The target is a DUF2442 domain-containing protein from Verrucomicrobiae: MSTLIDKPKSASYSEGYVSIVMESGTDHRFPADQNPRLARGTDRQRKNIVISPFGVHWPDLDEDLSIAGIVRGDFGQFQKPNP

The starting binder is a nanobody, numbered sequentially along its chain: QVQLQESGGGLVQAGGSLRLSCAASGSGVKIYDMGWYRQAPGKEREFVAGIFRRGVTVYADSVKGRFTISRDNDTVYLQMNSLKPEDTAVYYCAAYGRIGDESTRLLEYWGQGTQVTVSS

Predicted complex (target, then binder):
Amino acid sequence: MSTLIDKPKSASYSEGYVSIVMESGTDHRFPADQNPRLARGTDRQRKNIVISPFGVHWPDLDEDLSIAGIVRGDFGQFQKPNP
Amino acid sequence: QVQLQESGGGLVQAGGSLRLSCAASGSGVKIYDMGWYRQAPGKEREFVAGIFRRGVTVYADSVKGRFTISRDNDTVYLQMNSLKPEDTAVYYCAAYGRIGDESTRLLEYWGQGTQVTVSS
């Protein structure tokens, strides 16, 4: 447990957007189609999200994004798709 | 059930290096994230570094450029270079995982900690 990292409270996908609500109350939102792995998935795969204190994971798409990256505007938009 | 075993702590002079290791063992758990936290006397435990299964890394600002986290399956390493007295702390390995597909929040597992002491 760490009190020095604002942790995600929840993460969801709806209508083309990923939304992450932080325990602090701040939220982050980005279009899934900016991330090549999310863009190639189905809606069901994009909705299957698992969170940790510093990461957001899509097990069906083998994608991981860091909370720190999302905060600075990195939503995986420069990554190559997983073949 | 996951068990985490840290090793590699010790006493080192300022400017020196140490390499910490932590092996996760257990059955039926898929480990997504591993990382290191530390706690100095009288302070709250703080995040040091984390690493995902695919190798993406995250560092606290206080250790960037000096510490390197790496991972081989369910074993995580922390290479600590250019150590300073303020790095003195108990370092804890953490792992985040789940059994099956039923949880959207990863379970949290901790090691017992290893002492790192940096003398001036």

The site spans the target's strand residues Val50, Ile51, Ser52 and His57, the loop residue Phe54, and a stretch from Asp62 to Ser66 that begins with three acidic side chains. All structures and binding outcomes here are computed, not measured. Every mutation is in the binder, and the starting design is the first running best.

What consequence do Tyr32 to Phe, Ile51 to Tyr, Tyr96 to Phe and Arg105 to Pro have for binding?

Prediction: Binding becomes far weaker. The mutant has no reliable pose. Both original tyrosines, which lie against the target's His57 and Phe54 respectively, lose their hydroxyls, and proline replaces an arginine that hydrogen-bonds to the backbone of target Lys9. No single mutation can be blamed.

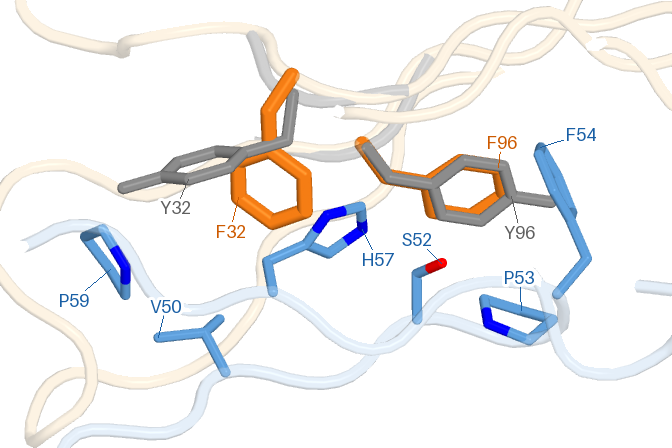
Tyr96 to Phe and Tyr32 to Phe are overlaid on the earlier pose near target Phe54 and His57, with old side chains gray, new ones orange and target residues blue. Each close-up shows one of several predicted models, with close polar atoms joined by dashes; the discussion ignores those that don't recur across predictions.

Do Phe52 to Leu and Ser103 to Ala help or harm binding?

Prediction: They help, and this mutant becomes the running best. In CDR2, Leu52 keeps the phenylalanine's contacts with target Phe54, Gly55, His57 and Asp64 to Ser66, while position 103 still only grazes target Val50. Binder Arg53 gains a salt bridge to target Asp62. The smaller leucine may let its neighbours settle closer.

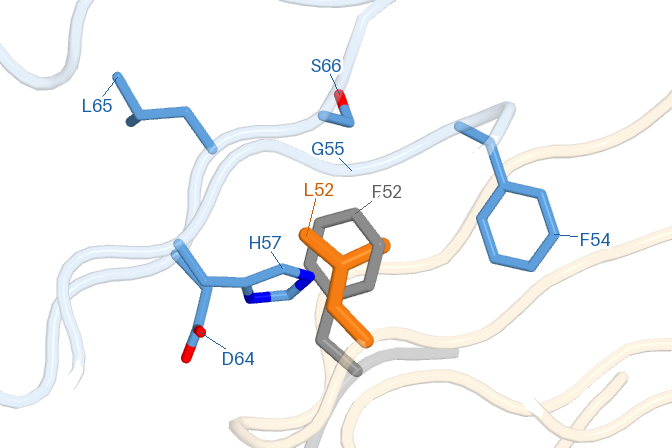
Phe52 to Leu is shown with target Phe54, His57 and Asp64 to Ser66.

Would the mutant with Met34 to Gln and Gly35 to Thr bind more weakly or more strongly than the running best?

Prediction: More weakly, most likely. Both CDR1 positions originally just brush target Phe54. Thr35 now rests against it, but Gln34 makes no lasting contact, and binder Tyr32, Asp33 and Leu52 each lose some packing. The added bulk may nudge the interface out of register.

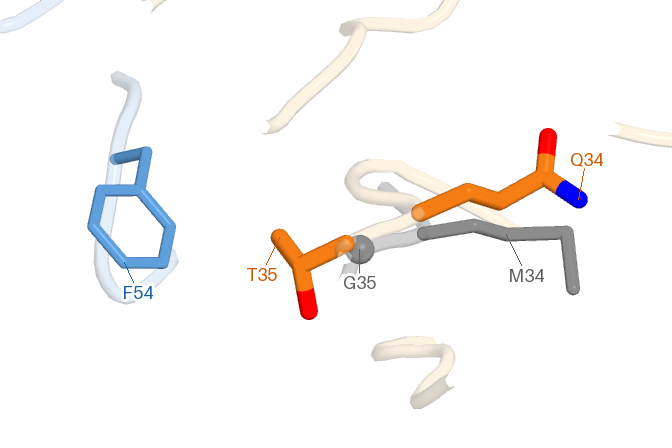
Gly35 to Thr and Met34 to Gln appear beside target Phe54.

What do Asp33 to Tyr, Gly35 to Asn, Leu52 to Phe and Arg53 to Ser do to binding?

Prediction: It becomes far weaker, with no dependable placement. Asp33 normally hydrogen-bonds to target Ser52 and His57, an arrangement that a bulky tyrosine probably cannot copy. Serine also gives up the salt bridge to target Asp62.

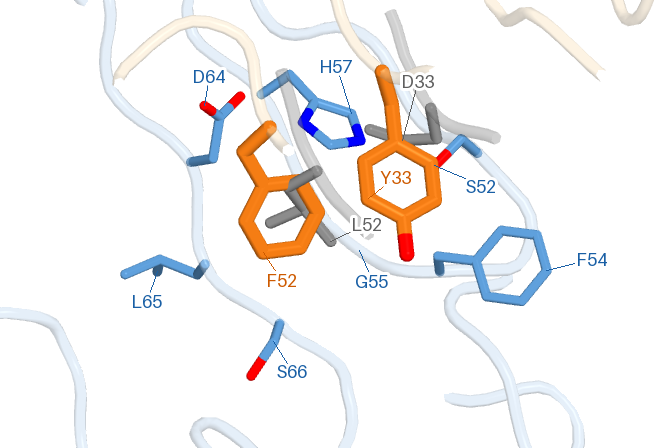
Leu52 to Phe and Asp33 to Tyr are drawn with target Ser52, Phe54 and His57.

Are Tyr32 to Lys and Leu106 to His helpful or harmful?

Prediction: Very harmful. The docking becomes uncertain. Tyr32 covers target Val50, His57 and Pro59, while Leu106 in CDR3 lies along target Val50 to Ser52 and pairs backbones with Ile51. More polar replacements plausibly suit these largely nonpolar contacts poorly.

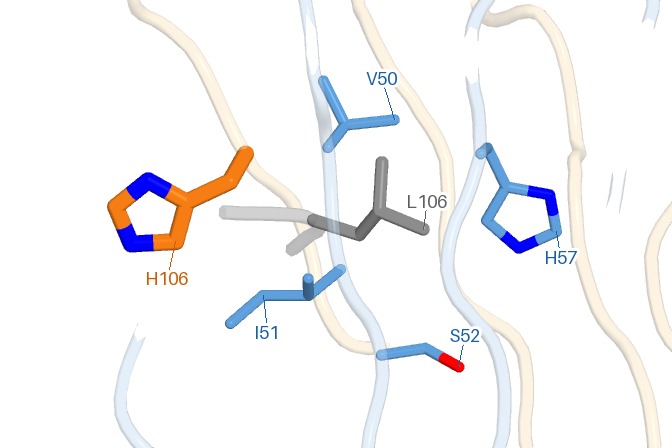
Leu106 to His is overlaid on the earlier pose beside target Val50, Ile51 and Ser52.

Would Asp33 to Thr, Ile51 to Met, Tyr96 to Met and Leu106 to Phe give weaker or stronger binding?

Prediction: Far weaker, most likely. No convincing pose emerges. The mutant loses both the carboxylate that bonds to target Ser52 and His57 and the CDR3 ring that covers target Ser52 to Phe54. Phe106 may also crowd the target strand.

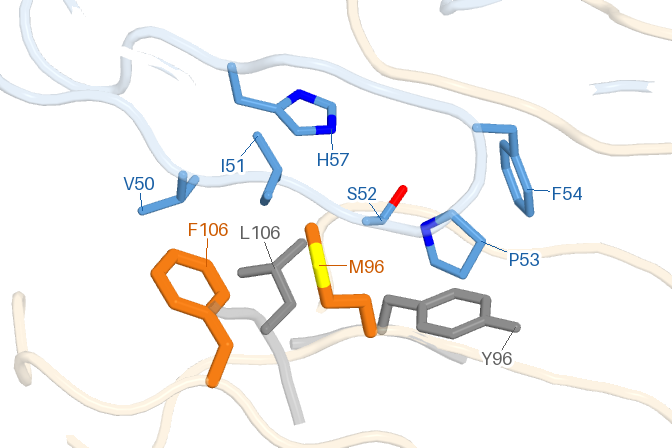
Leu106 to Phe and Tyr96 to Met are overlaid on the earlier pose along target Val50 to Phe54.

How do Met34 to Leu and Val56 to Ala affect binding?

Prediction: Binding becomes stronger, and both are carried forward. Before and after, these positions only skim target Phe54 and Ser66 respectively. Elsewhere, a few contacts go, but binder Tyr37 now meets target Phe54 and the binder's Arg53 backbone bonds to target Asp64. The benefit appears indirect.

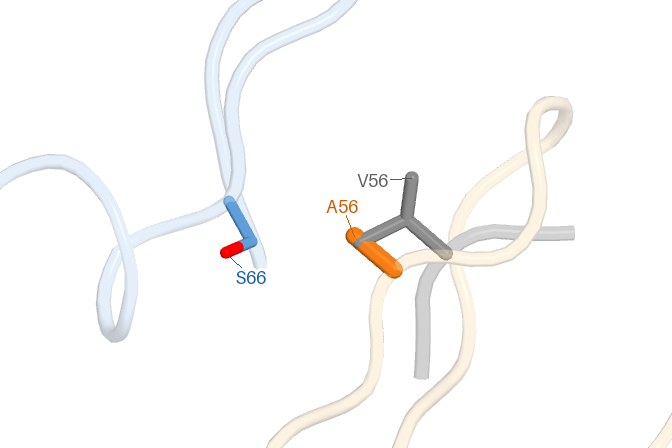
Val56 to Ala is shown next to target Ser66.

Does combining Leu52 to Asn, Arg54 to Trp, Thr57 to Ile and Arg98 to Gln help or harm?

Prediction: It harms greatly. Asn52 loses the leucine's packing on target Phe54 and His57, and Gln98 retains only a light touch on target Pro59. Trp54 reaches the target's tail, Lys80 to Pro83, but forfeits the salt bridge to Glu63. The tail seems a poor substitute for the central contacts.

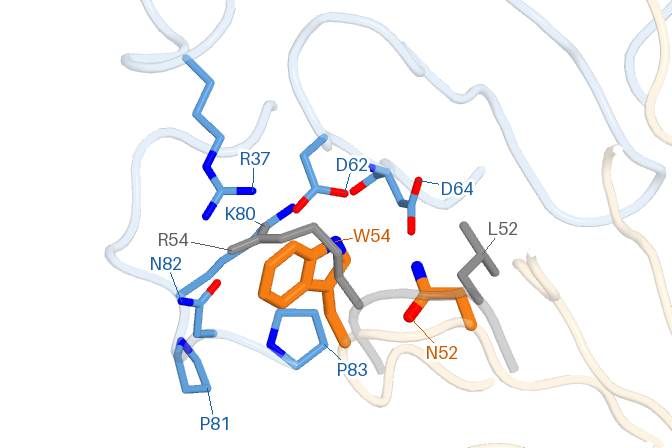
Arg54 to Trp and Leu52 to Asn are drawn with target Arg37, Asp64 and Lys80 to Pro83.

Would the mutant with Lys30 to Arg, Gly97 to Ala, Arg98 to Leu and Asp101 to Pro bind more weakly or more strongly?

Prediction: More strongly, most likely, making it the running best. Leu98 sits against target Pro59 as the arginine does, and Arg30 newly grazes it. Ala97 and Pro101 make no steady target contact. They might stiffen CDR3, but the contacts alone do not explain the gain.

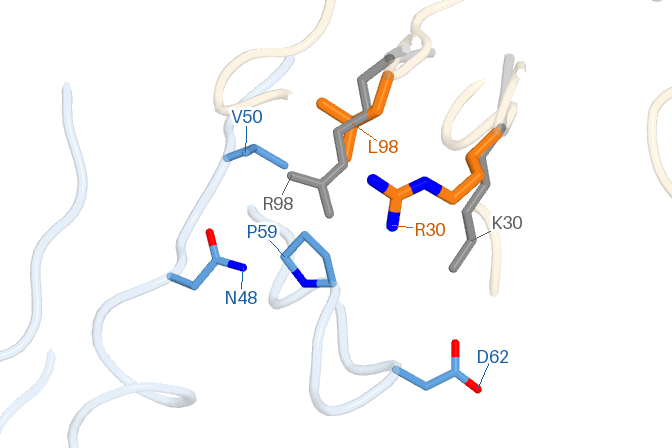
Arg98 to Leu and Lys30 to Arg appear near target Val50 and Pro59.

What consequence do Arg53 to Phe and Ile99 to Val have?

Prediction: Binding becomes weaker. Phe53 trades the salt bridge to target Asp62 for glancing contacts with His57, Asp62 and Asp64. Position 99 has no regular target partner in either form. The lost charge pair may contribute, though neither mutation is tested alone.

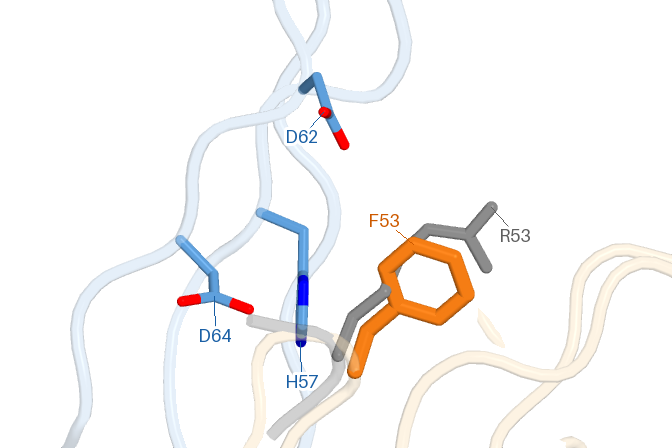
Arg53 to Phe is shown with target His57, Asp62 and Asp64.

Do Gly50 to Arg, Tyr96 to Leu, Leu98 to Ile and Leu106 to Ile help or harm?

Prediction: They harm severely. The binder finds no trustworthy position. Gly50 lies close to target Phe54, where an arginine may have no room, and Leu96 lacks the flat ring that covers the same target residue.

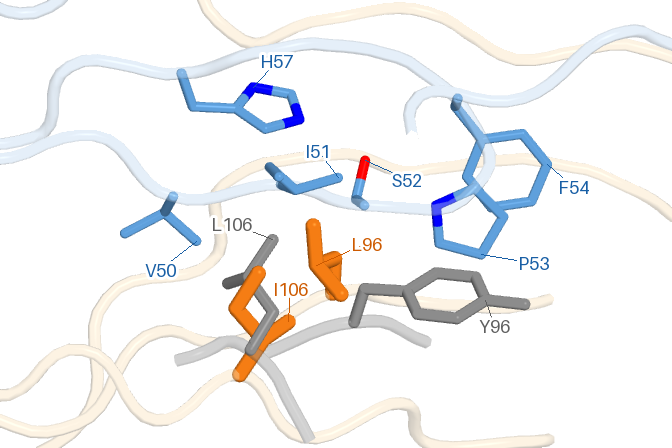
Leu106 to Ile and Tyr96 to Leu are drawn along target Val50 to Phe54.

Would Asp33 to Glu, Gly50 to Thr, Ile51 to Leu and Leu106 to Lys weaken or strengthen binding?

Prediction: Weaken it greatly, most likely. The pose is unresolved. Glutamate keeps the charge but may overshoot target Ser52 and His57, while Lys106 puts a charge where leucine meets target Val50 and Ile51.

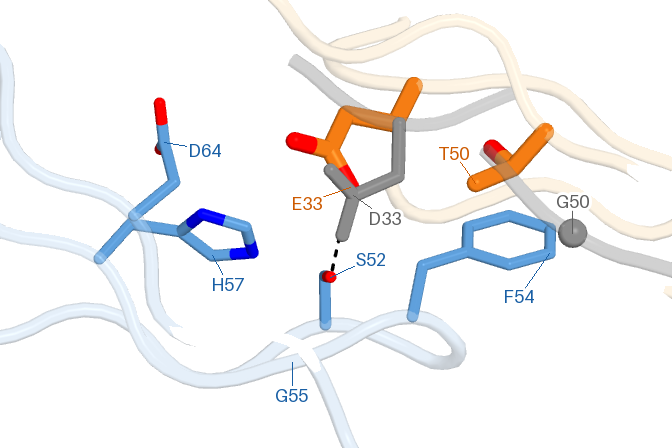
Asp33 to Glu and Gly50 to Thr appear with target Ser52, Phe54 and His57.

What effect do Tyr32 to Ser, Leu52 to Tyr, Val58 to Ile and Leu106 to Ile have?

Prediction: Binding becomes far weaker, and the placement is doubtful. Serine is probably too small to replace the ring against target His57 and Pro59. The other mutations enlarge or reshape side chains already fitted against target Phe54, Ile67 and Ile51, respectively.

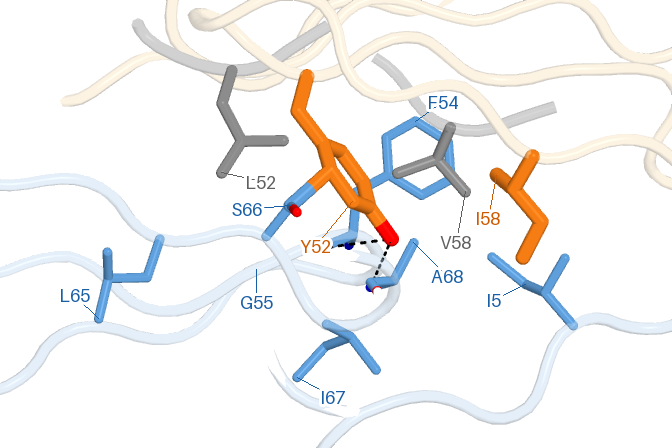
Leu52 to Tyr and Val58 to Ile are shown with target Phe54, Ser66 and Ile67.

Is the mutant with Tyr32 to Asp, Asp33 to Thr, Leu52 to Arg and Arg54 to Lys helped or harmed?

Prediction: Badly harmed. No credible complex forms. Lys54 could in principle still pair with target Glu63, but the other mutations replace three side chains that meet target His57, plausibly disrupting both packing and hydrogen bonding.

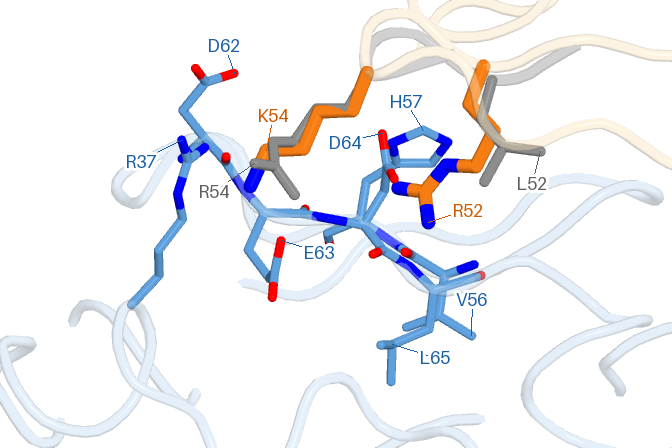
Arg54 to Lys and Leu52 to Arg are overlaid on the earlier pose near target Arg37, His57 and Glu63.

Would Arg53 to Gly and Tyr96 to Leu give weaker or stronger binding than the running best?

Prediction: Far weaker, most likely, with no settled pose. The earlier Phe53 mutant also lacks the salt bridge to target Asp62 and suffers less. That points toward the lost ring over target Ser52 to Phe54, although glycine could also loosen CDR2.

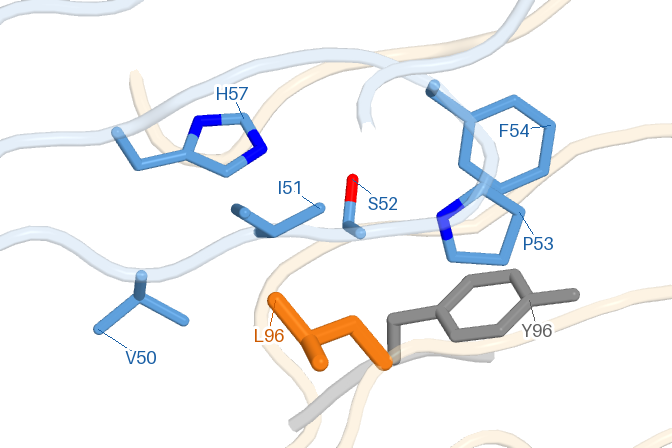
Tyr96 to Leu is drawn with target Ser52, Pro53 and Phe54.

What do Arg53 to Phe, Ala56 to Ser, Gly100 to Asp and Leu107 to Thr do to binding?

Prediction: Binding becomes stronger, and all four are kept. Phe53 again gives up the salt bridge to target Asp62, so that pair appears dispensable. Position 56 still only brushes target Ser66, and positions 100 and 107 have no steady partners. Although some packing is lost, binder Thr104 regains a backbone hydrogen bond with target Ile51, and Arg105 bonds to the target's Lys9 backbone. A better-seated CDR3 may explain the gain.

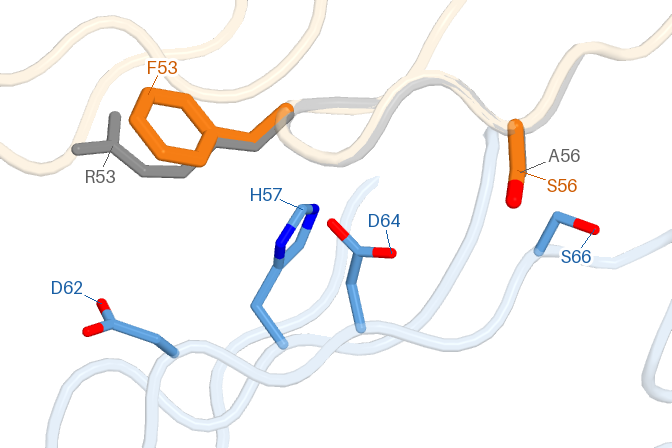
Arg53 to Phe and Ala56 to Ser appear with target His57, Asp64 and Ser66.

This mutant is the overall best, with a confidently modelled interface and far better predicted binding than the start: QVQLQESGGGLVQAGGSLRLSCAASGSGVRIYDLGWYRQAPGKEREFVAGILFRGSTVYADSVKGRFTISRDNDTVYLQMNSLKPEDTAVYYCAAYALIDPEATRLTEYWGQGTQVTVSS

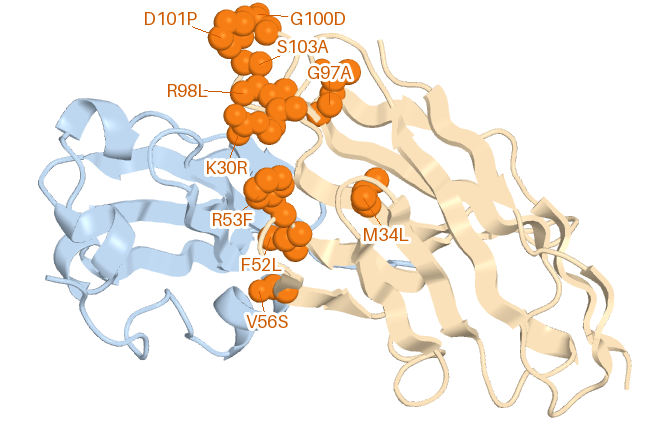
The final complex shows the target in pale blue, the binder in pale orange and side chains differing from the start as orange spheres.

For this target, the predictions favor surrounding its Phe54 with the binder's aromatic Tyr37, Phe47 and Tyr96 and a compact, nonpolar Leu52. They favor a short acidic side chain at binder position 33, bonding to target Ser52 and His57, with Tyr32 also against His57. Binder Thr104 and Leu106 pair backbones with target Ile51, and the leucine covers Val50. At the edges, binder Arg54 pairs with target Glu63 despite the nearby positive Arg37, and binder Val58 meets target Ile67.

The predictions argue against replacing binder Tyr32, Asp33, Tyr96 or Leu106, enlarging Gly35 or Gly50, or making position 52 polar. These mutations all come in groups, so their individual costs remain uncertain. The predicted gains come mostly from changes around the rim that leave the central contacts in place.